A tryptophan on a short helical stretch, side by side with a phenylalanine, marks this site on the very short patch repair endonuclease from Cytophagales. The target sequence may be a single domain of that enzyme, and the binder is a helical minibinder of 83 residues. Nothing here has been tested at the bench: the structures and all effects on binding are a model's predictions.

Target: MADVHKPVTRSYNMSRIKGKDTKPEMLVRKFLFSEGFRYRLHDKKLPGKPDLVFPKYKTVVFIHGCFWHGHEGCKYFVVPKTRTEWWVDKINKNKQRDLANIDLLFKEGWKVIIVWECELKPEKRERTLQSLVRKLTK

Starting binder: SLIEEAKELVEDAKGKSPQTQAYAFLYAISLLLEDNSPENRKLREKYLKQLKEVIKKIKDEDFREQQENNLMRLEDMIAEVEQ

The predicted pose of the binder on its target:
Amino acid sequence: MADVHKPVTRSYNMSRIKGKDTKPEMLVRKFLFSEGFRYRLHDKKLPGKPDLVFPKYKTVVFIHGCFWHGHEGCKYFVVPKTRTEWWVDKINKNKQRDLANIDLLFKEGWKVIIVWECELKPEKRERTLQSLVRKLTK
Amino acid sequence: SLIEEAKELVEDAKGKSPQTQAYAFLYAISLLLEDNSPENRKLREKYLKQLKEVIKKIKDEDFREQQENNLMRLEDMIAEVEQ
């Protein structure tokens, strides 16, 4: 459930997006809504339950937690030193599930955009959000 | 056992930085999600409370925010397992 209403004012600046409001999905949703983008609810879930669905652009966006989705080379992704092989295997299974869901979305004609949580840190946030707008609009 | 491994992760992190302890709790709770036994549920509830306290102690704001995001996702995962 969600009724999406047009904003009363068109201006929405980046300073209103606070880290303490703190869910990365909400940060991205608030920004894109302020830029005039709309998403809709689906009665049926798409493969992988994308965080954002944009029917106008036939595009889905996933906001991936760096820890949970195993972001390679990222300081926010740490593997335990004990039972490392077990953990690597578990992480790889999650990645294979992610890839399988992306493949199903491609087969249904969707574009897929991945945004990592580390890309939404303050020092990278503006560039990441501007890139997302460009990818959504081609 | 998964309980013994979870306890070892937490024990090994005692006395280390809040960030190291936070990762230990995340991994320990993840192990305890492998099955939803009452024993696993009770221990992960205890660890979840401790994780929340440790996150507050992380001085670096970017790392603290990241762990808060990890926590929110973990809570969703727990809710899904418990229905």
């Amino acid at each position: 459930m969600a009724d999406v209403h047009k904003p009363v004012t068109r201006s929405y600046n980046m300073s209103r997006i606070k880290g303490k409001d703190t869910k990365p999905e909400m940060l991205v949703r608030k920004f894109l809504f302020s830029e005039g983008f709309r998403y809709r609810l689906h009665d049926k879930k798409l493969p992988g339950k994308p965080d954002l669905v944009f029917p106008k652009y036939k595009t889905v966006v996933f906001i991936h937690g760096c820890f949970w989705h195993g972001h390679e080379g990222c300081k926010y992704f740490v593997v335990p030193k004990t039972r490392t092989e077990w953990w690597v295997d578990k992480i790889n299974k999650n990645k294979q599930r992610d890839l399988a869901n992306i493949d199903l979305l491609f087969k249904e004609g969707w574009k897929v955009i991945i945004v990592w949580e580390c890309e939404l840190k303050p020092e990278k946030r503006e560039r990441t959000l501007q890139s997302l707008v460009r990818k959504l609009t081609k | 056992s998964l309980i013994e491994e979870a306890k070892e992760l937490v024990e090994d992190a005692k006395g280390k930085s809040p960030q190291t302890q936070a990762y230990a709790f995340l991994y320990a709770i993840s192990l305890l999600l492998e099955d939803n036994s009452p024993e696993n549920r009770k221990l992960r509830e205890k660890y979840l409370k401790q994780l929340k306290e440790v996150i507050k102690k992380i001085k670096d704001e970017d790392f603290r925010e990241q762990q808060e995001n990890n926590l929110m996702r973990l809570e969703d995962m727990i809710a899904e397992v418990e229905q």

At the start, the binder's helix 2 lies against the target's Phe67, Trp68, Trp86, Trp87 and the loop from Tyr76 to Pro80. Helix 4 also meets Phe67 and Trp68, and reaches the more polar surface around Lys23, Glu117 and Lys121. Helix 1 touches Arg83. Each trial makes one mutation in the binder and is compared with the reference, the best design so far.

## Trial 1: L26W

What happens when the binder's Leu26, in helix 2, becomes tryptophan?

Prediction: The mutation is strongly deleterious. Leucine packs against the target's Phe67 and Trp68, whereas the variant cannot be placed on the target with confidence. An indole is also hydrophobic, but probably too bulky for this spot.

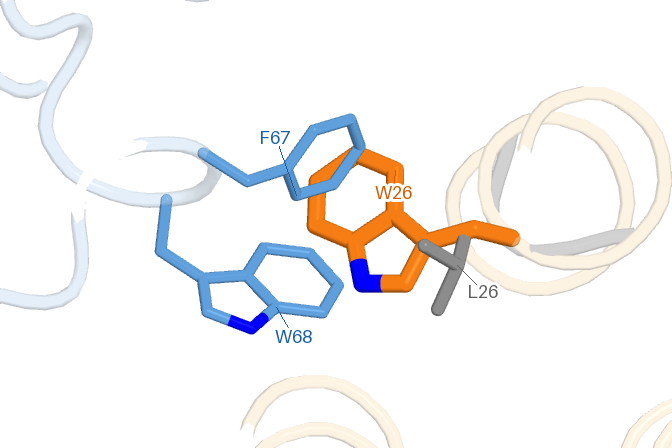
L26W laid onto the reference pose beside target Phe67 and Trp68, with the old side chain gray, the new one orange and target residues blue. The close-ups each come from a single predicted structure, whose polar contacts are dashed; a bond that most other predictions lack is treated as absent in the text.

## Trial 2: L74F

How does phenylalanine fare in place of Leu74, in the binder's helix 4?

Prediction: The variant is a much poorer predicted binder. Leu74 rests on the target's Trp68, and with phenylalanine no reliable pose emerges. Aromatic rings can stack well, but this rigid ring may lack the room to do so.

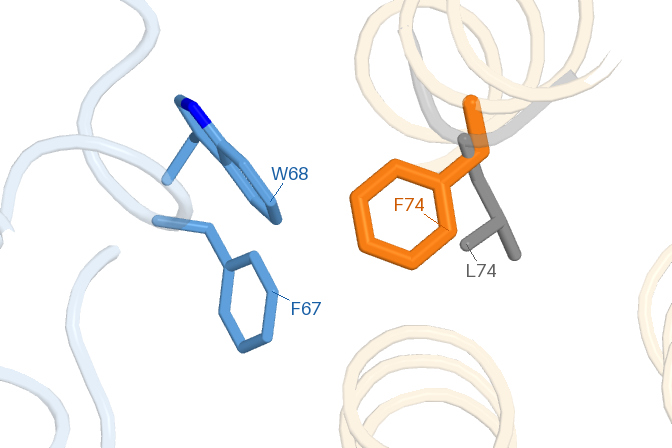
L74F with target Phe67 and Trp68.

## Trial 3: N70S

What if the binder's Asn70, in helix 4, shrinks to serine?

Prediction: The predicted effect is strongly negative. Asn70 packs on the target's Phe67, and its backbone forms a hydrogen bond with Trp68. The serine variant has no dependable pose. Since serine keeps the same backbone, the fit of the side chain seems to matter.

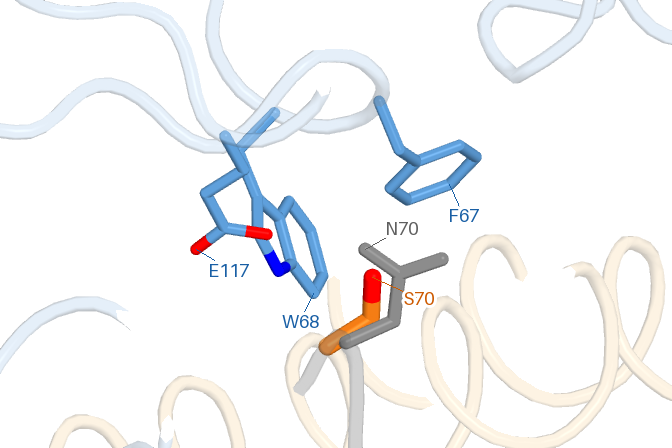
N70S with target Phe67, Trp68 and Glu117.

## Trial 4: N69P

What does proline do at the binder's Asn69, one position earlier?

Prediction: The mutation is deleterious. Proline keeps asparagine's contact with the target's Pro24 and adds Glu117. Nearby, the binder's Asp62 finds new partners, while Glu65 loses its salt bridge to target Lys121. These exchanges do not clearly explain the decline, though losing the polar amide may contribute. Proline also tends to strain helices.

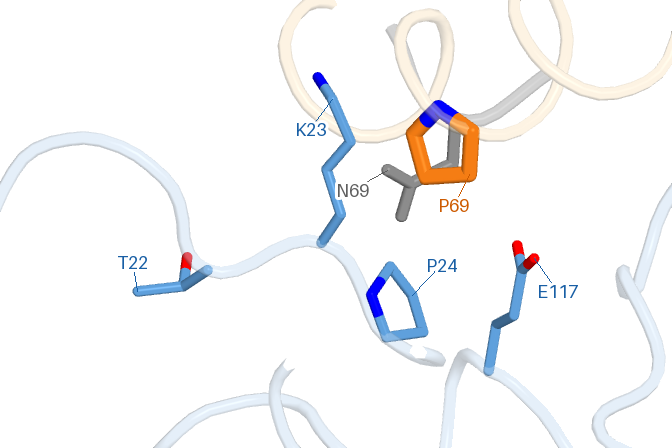
N69P with target Thr22, Lys23, Pro24 and Glu117.

## Trial 5: N69M

And if the same Asn69 becomes methionine?

Prediction: This is a far poorer predicted binder. No trustworthy pose replaces the one in which asparagine touches target Pro24. Methionine is comfortable in helices, so helix strain cannot account for both results. A small polar side chain may simply suit this position better than a nonpolar one.

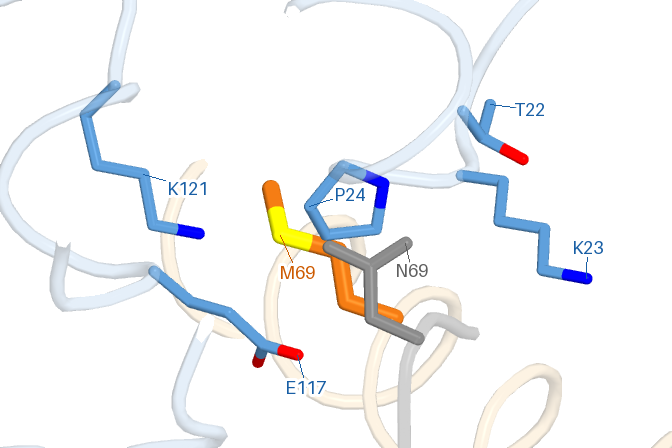
N69M with target Thr22, Lys23, Pro24, Glu117 and Lys121.

## Trial 6: N70Q

What follows from lengthening the binder's Asn70 to glutamine?

Prediction: The mutation is highly deleterious. The arrangement against target Phe67 and Trp68 gives way to an uncertain pose. Glutamine keeps the amide and adds only a methylene, which suggests that reach matters as well as chemistry.

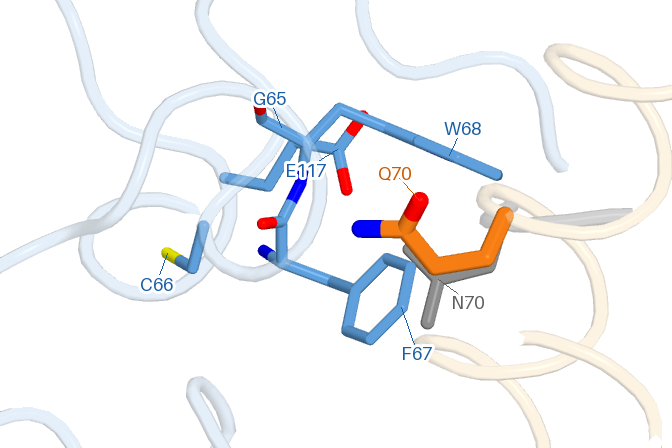
N70Q laid onto the reference pose, with target Gly65, Cys66, Phe67, Trp68 and Glu117.

## Trial 7: M72L

How does the design respond when its Met72, in helix 4, becomes leucine?

Prediction: The mutation is neutral. Methionine lies against the target's Thr22 and Lys23, while the shorter leucine only grazes Lys23. That packing appears to contribute little, and the reference keeps methionine.

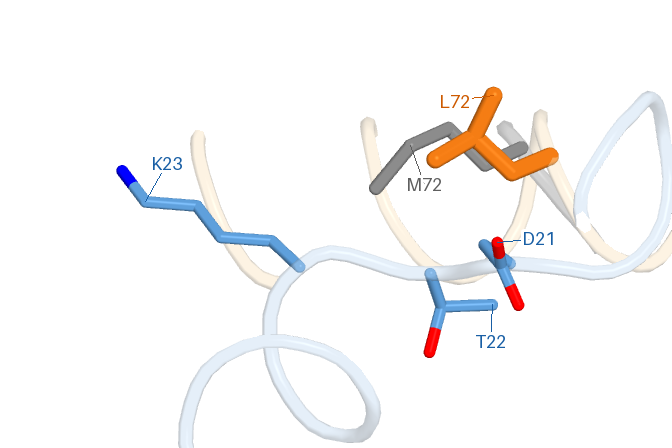
M72L with target Asp21, Thr22 and Lys23.

## Trial 8: F63I

What if isoleucine replaces the binder's Phe63, near the start of helix 4?

Prediction: Predicted binding is about the same. The ring packs on target Lys75 and Tyr76, and isoleucine just brushes Tyr76. Elsewhere the binder's Glu8 gains a salt bridge to target Arg83 while some packing is lost. The ring seems dispensable, but the mutation is not kept.

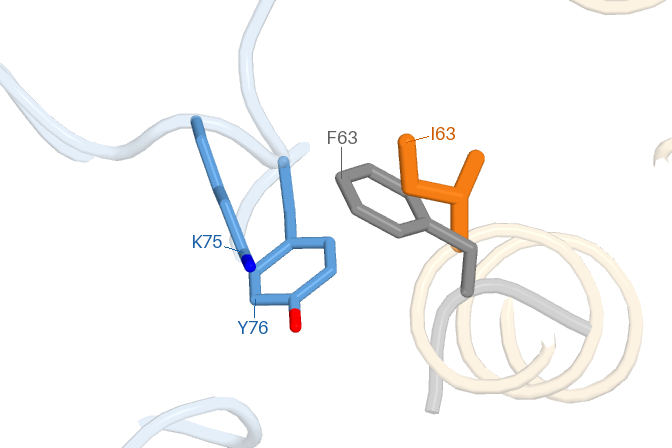
F63I with target Lys75 and Tyr76.

## Trial 9: Q67Y

What does tyrosine bring to the binder's Gln67, in helix 4?

Prediction: The predicted effect is large and negative. Gln67 has no lasting contact with the target, yet the variant yields no credible pose. The contacts offer no explanation; the ring might disturb the binder's own packing.

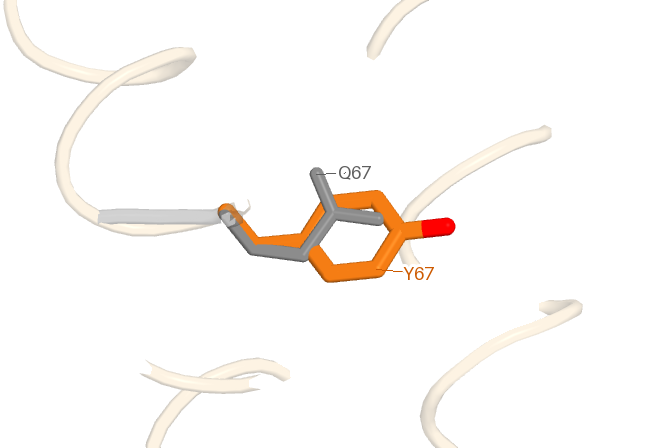
Q67Y laid onto the reference pose, with no target residue near enough to be drawn.

## Trial 10: E34R

What comes of reversing the charge of the binder's Glu34, in helix 2?

Prediction: The variant is a poorer predicted binder. Glutamate forms a salt bridge with target Lys90. Arginine packs on Trp86 instead, and the binder's Leu9 picks up Trp87. The extra packing apparently does not repay trading an ion pair for a positive charge near the lysine.

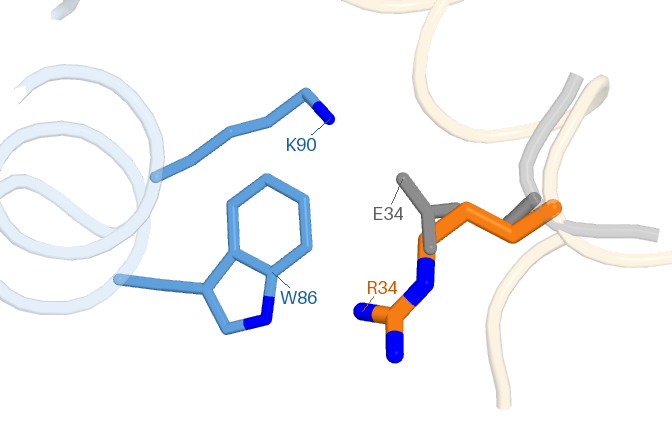
E34R with target Trp86 and Lys90.

## Trial 11: N70Y

How does tyrosine do at the binder's Asn70?

Prediction: It is strongly deleterious. Asparagine sits against the target's Phe67 and Trp68, but the tyrosine variant has no convincing pose. Aromatic neighbours need not mean there is space for another ring.

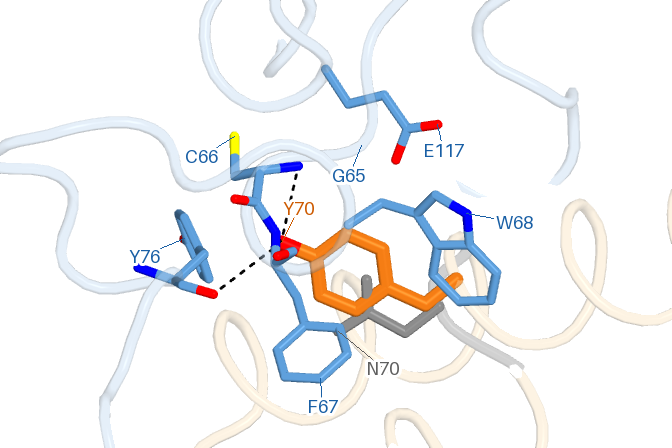
N70Y with target Gly65, Cys66, Phe67, Trp68, Tyr76 and Glu117.

## Trial 12: N70D

What about aspartate, which has almost the same shape as Asn70?

Prediction: The variant is a much poorer predicted binder. The pose against target Phe67 and Trp68 again becomes unreliable. Aspartate swaps a hydrogen bond donor for a negative charge, not far from target Glu117. Size alone therefore seems insufficient, and the neutral amide probably matters too.

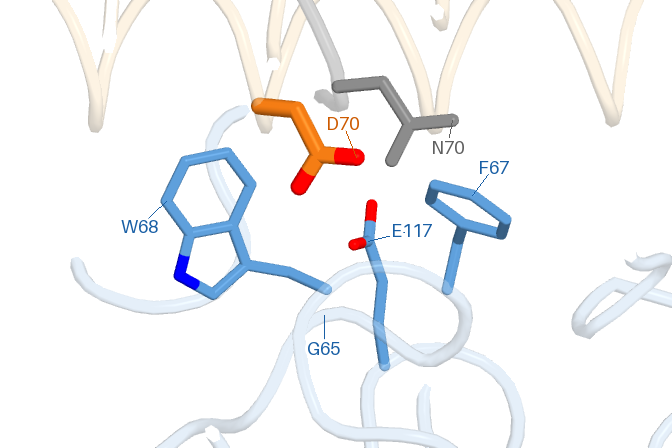
N70D with target Gly65, Phe67, Trp68 and Glu117.

## Trial 13: N70W

What happens with tryptophan at the binder's position 70?

Prediction: The predicted effect is sharply negative. With no secure pose, nothing can be seen to replace asparagine's contacts with target Phe67 and Trp68. Smaller, longer, charged and aromatic replacements all fare badly, which points to a need for both the size and the polarity of asparagine.

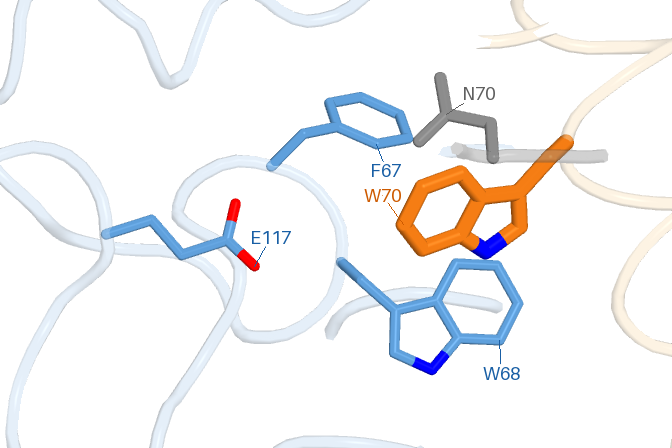
N70W with target Phe67, Trp68 and Glu117.

## Trial 14: D76R

What if the binder's Asp76, further along helix 4, becomes arginine?

Prediction: The mutation is beneficial. Aspartate makes no stable contact, whereas arginine forms a salt bridge with target Glu25 and a hydrogen bond to the backbone of Lys20. Its length and positive charge likely suit this acidic spot. The binder's Glu65 also shifts from target Lys121 to Lys23, Asn69 gains Thr22, and Met72 leaves Lys23. This variant becomes the reference.

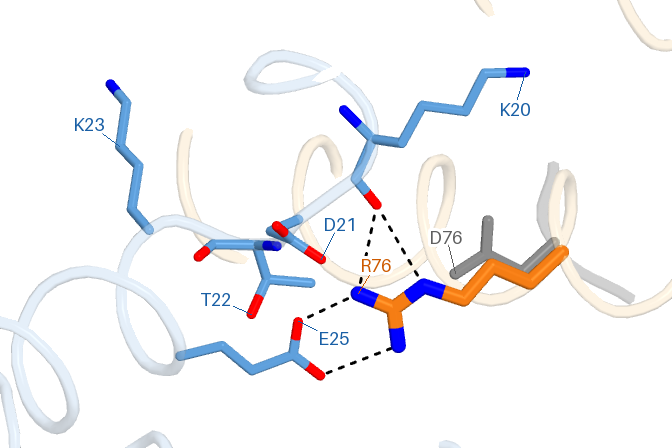
D76R with target Lys20, Asp21, Thr22, Lys23 and Glu25.

## Trial 15: L31V

What is the effect of trimming the binder's Leu31, in helix 2, to valine?

Prediction: The mutation is neutral. Both side chains pack on target Trp86, so the smaller one seems sufficient. The binder's Leu9 gains contact with target Arg83, while Gln66 loses its hydrogen bond to Lys121 and Asn70 its packing on Trp68. Leucine stays.

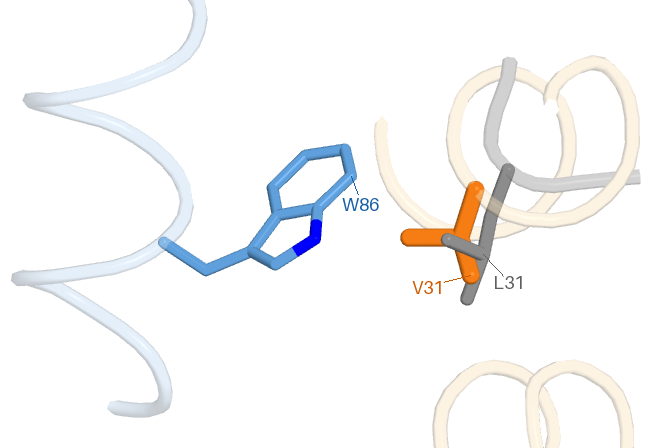
L31V with target Trp86.

## Trial 16: F63L

How does leucine compare with phenylalanine at the binder's position 63?

Prediction: The variant is a better predicted binder. Leucine keeps the packing on target Tyr76 and gives up Lys75. The neighbouring binder residue Asp62 loses its backbone hydrogen bond to Lys121, but now pairs with Lys75 and both packs on and hydrogen bonds to Tyr76.

Leucine may leave Asp62 room while reaching Tyr76 better than isoleucine does. This is tentative, since similar Asp62 contacts appear with the deleterious N69P. F63L joins D76R in the reference.

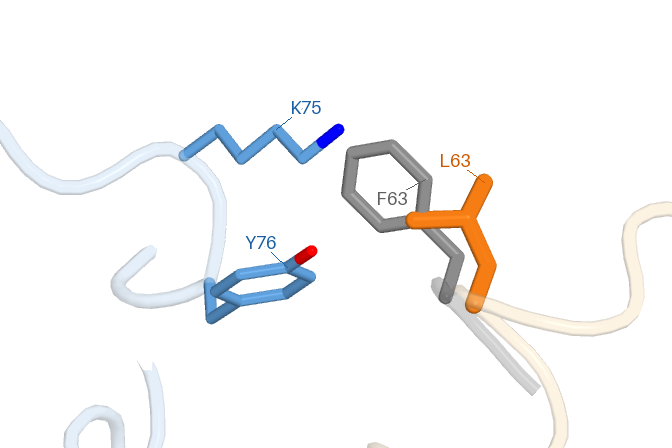
F63L with target Lys75 and Tyr76.

## Trial 17: D12K

What does lysine do in place of the binder's Asp12, in helix 1?

Prediction: The predicted effect is positive. Aspartate hardly reaches target Thr82, while lysine packs against it. No salt bridge appears, so the longer chain may matter more than its charge. The binder's Ser30 gains packing on target Trp87, but Leu9, Tyr23 and Tyr27 each give up an interaction, so the contacts only partly explain the result. D12K is carried into the reference.

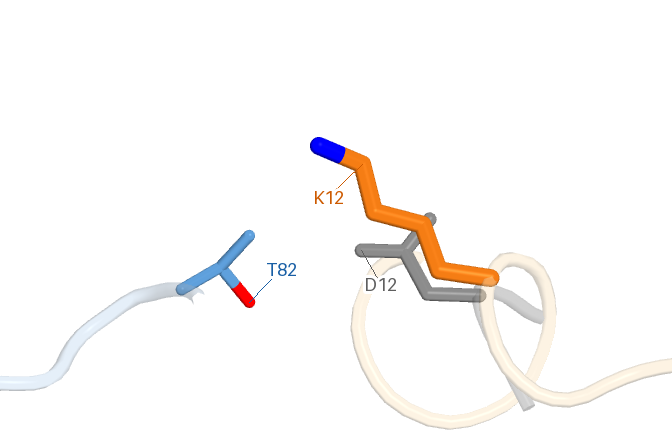
D12K with target Thr82.

## Trial 18: Y27F

What changes when the binder's Tyr27, in helix 2, loses its hydroxyl?

Prediction: The mutation is neutral. Phenylalanine keeps the packing on target Phe67, Val79, Pro80 and Trp87, and packs on Val78 where tyrosine forms a hydrogen bond to that residue's backbone. Elsewhere the binder's Glu68 gains a salt bridge to target Lys23, and Glu80 loses one to Lys49. The ring seems to do most of the work. The reference keeps tyrosine.

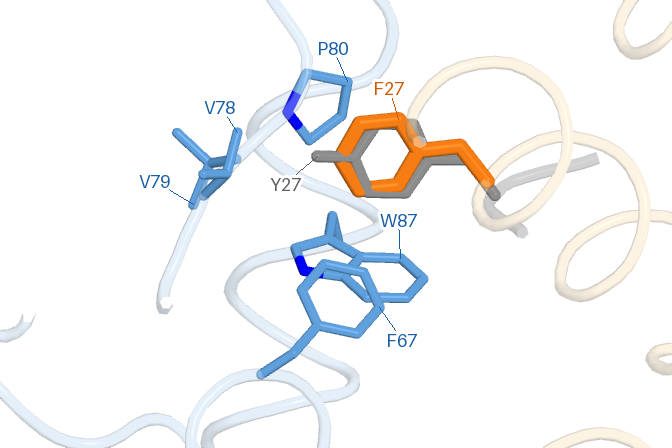
Y27F with target Phe67, Val78, Val79, Pro80 and Trp87.

## Trial 19: Y23Q

What if glutamine replaces the binder's Tyr23, a helical turn away?

Prediction: The mutation is strongly deleterious. Tyrosine packs on target Phe67 and Val78, while glutamine makes only glancing contact with Val78. The binder's Tyr27 also loses target Val79, though Glu34 regains its salt bridge to Lys90. A flexible polar chain probably cannot cover this hydrophobic patch as the ring does.

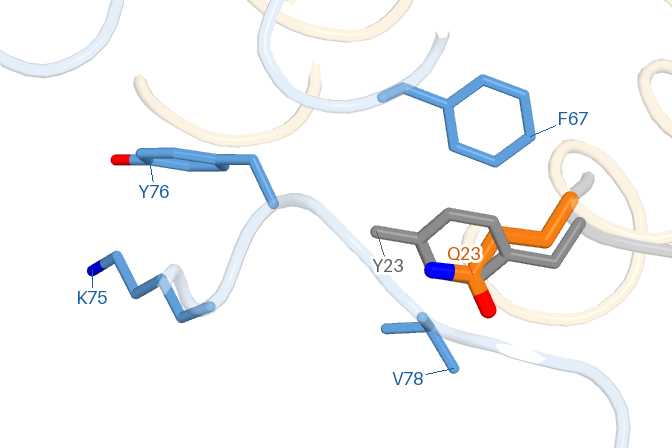
Y23Q with target Phe67, Lys75, Tyr76 and Val78.

## The resulting design

The best design carries D76R, F63L and D12K. It is a far better predicted binder than the starting design, and its interface is modelled with confidence.

Final binder: SLIEEAKELVEKAKGKSPQTQAYAFLYAISLLLEDNSPENRKLREKYLKQLKEVIKKIKDEDLREQQENNLMRLERMIAEVEQ

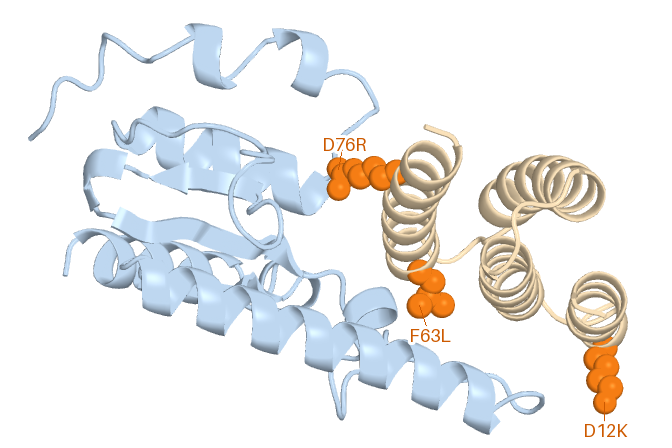
The whole final complex, with the target pale blue, the binder pale orange and the side chains that differ from the start as orange spheres.

## What this target wants

The predictions favor a close fit around the target's Phe67 and Trp68, with the binder's Leu26, Asn70 and Leu74 left as they are. Binder Met77 and Arg73 also cover Trp68, and Arg73 pairs with target Glu25 and Glu117, though neither position is varied here. Along the target's loop from Val78 to Pro80, the predictions favor rings: tyrosine at binder position 23, and tyrosine or phenylalanine at 27. Leucine or valine at 31 serves against target Trp86.

Around this centre, the favored binder residues are Arg76 facing target Asp21 and Glu25, Lys12 reaching Thr82, Glu34 near Trp86 and Lys90, and Asn69 beside Pro24. Leucine is preferred at 63, although it holds no steady contact in the final complex, where its neighbour Asp62 engages target Lys75, Tyr76 and Lys121. Position 72 accepts methionine or leucine.

The predictions argue against bulky rings at binder positions 26, 67 and 74, every tested replacement of Asn70, proline or methionine at 69, glutamine at 23 and arginine at 34. They favor preserving the aromatic-facing centre and seeking gains at its edges.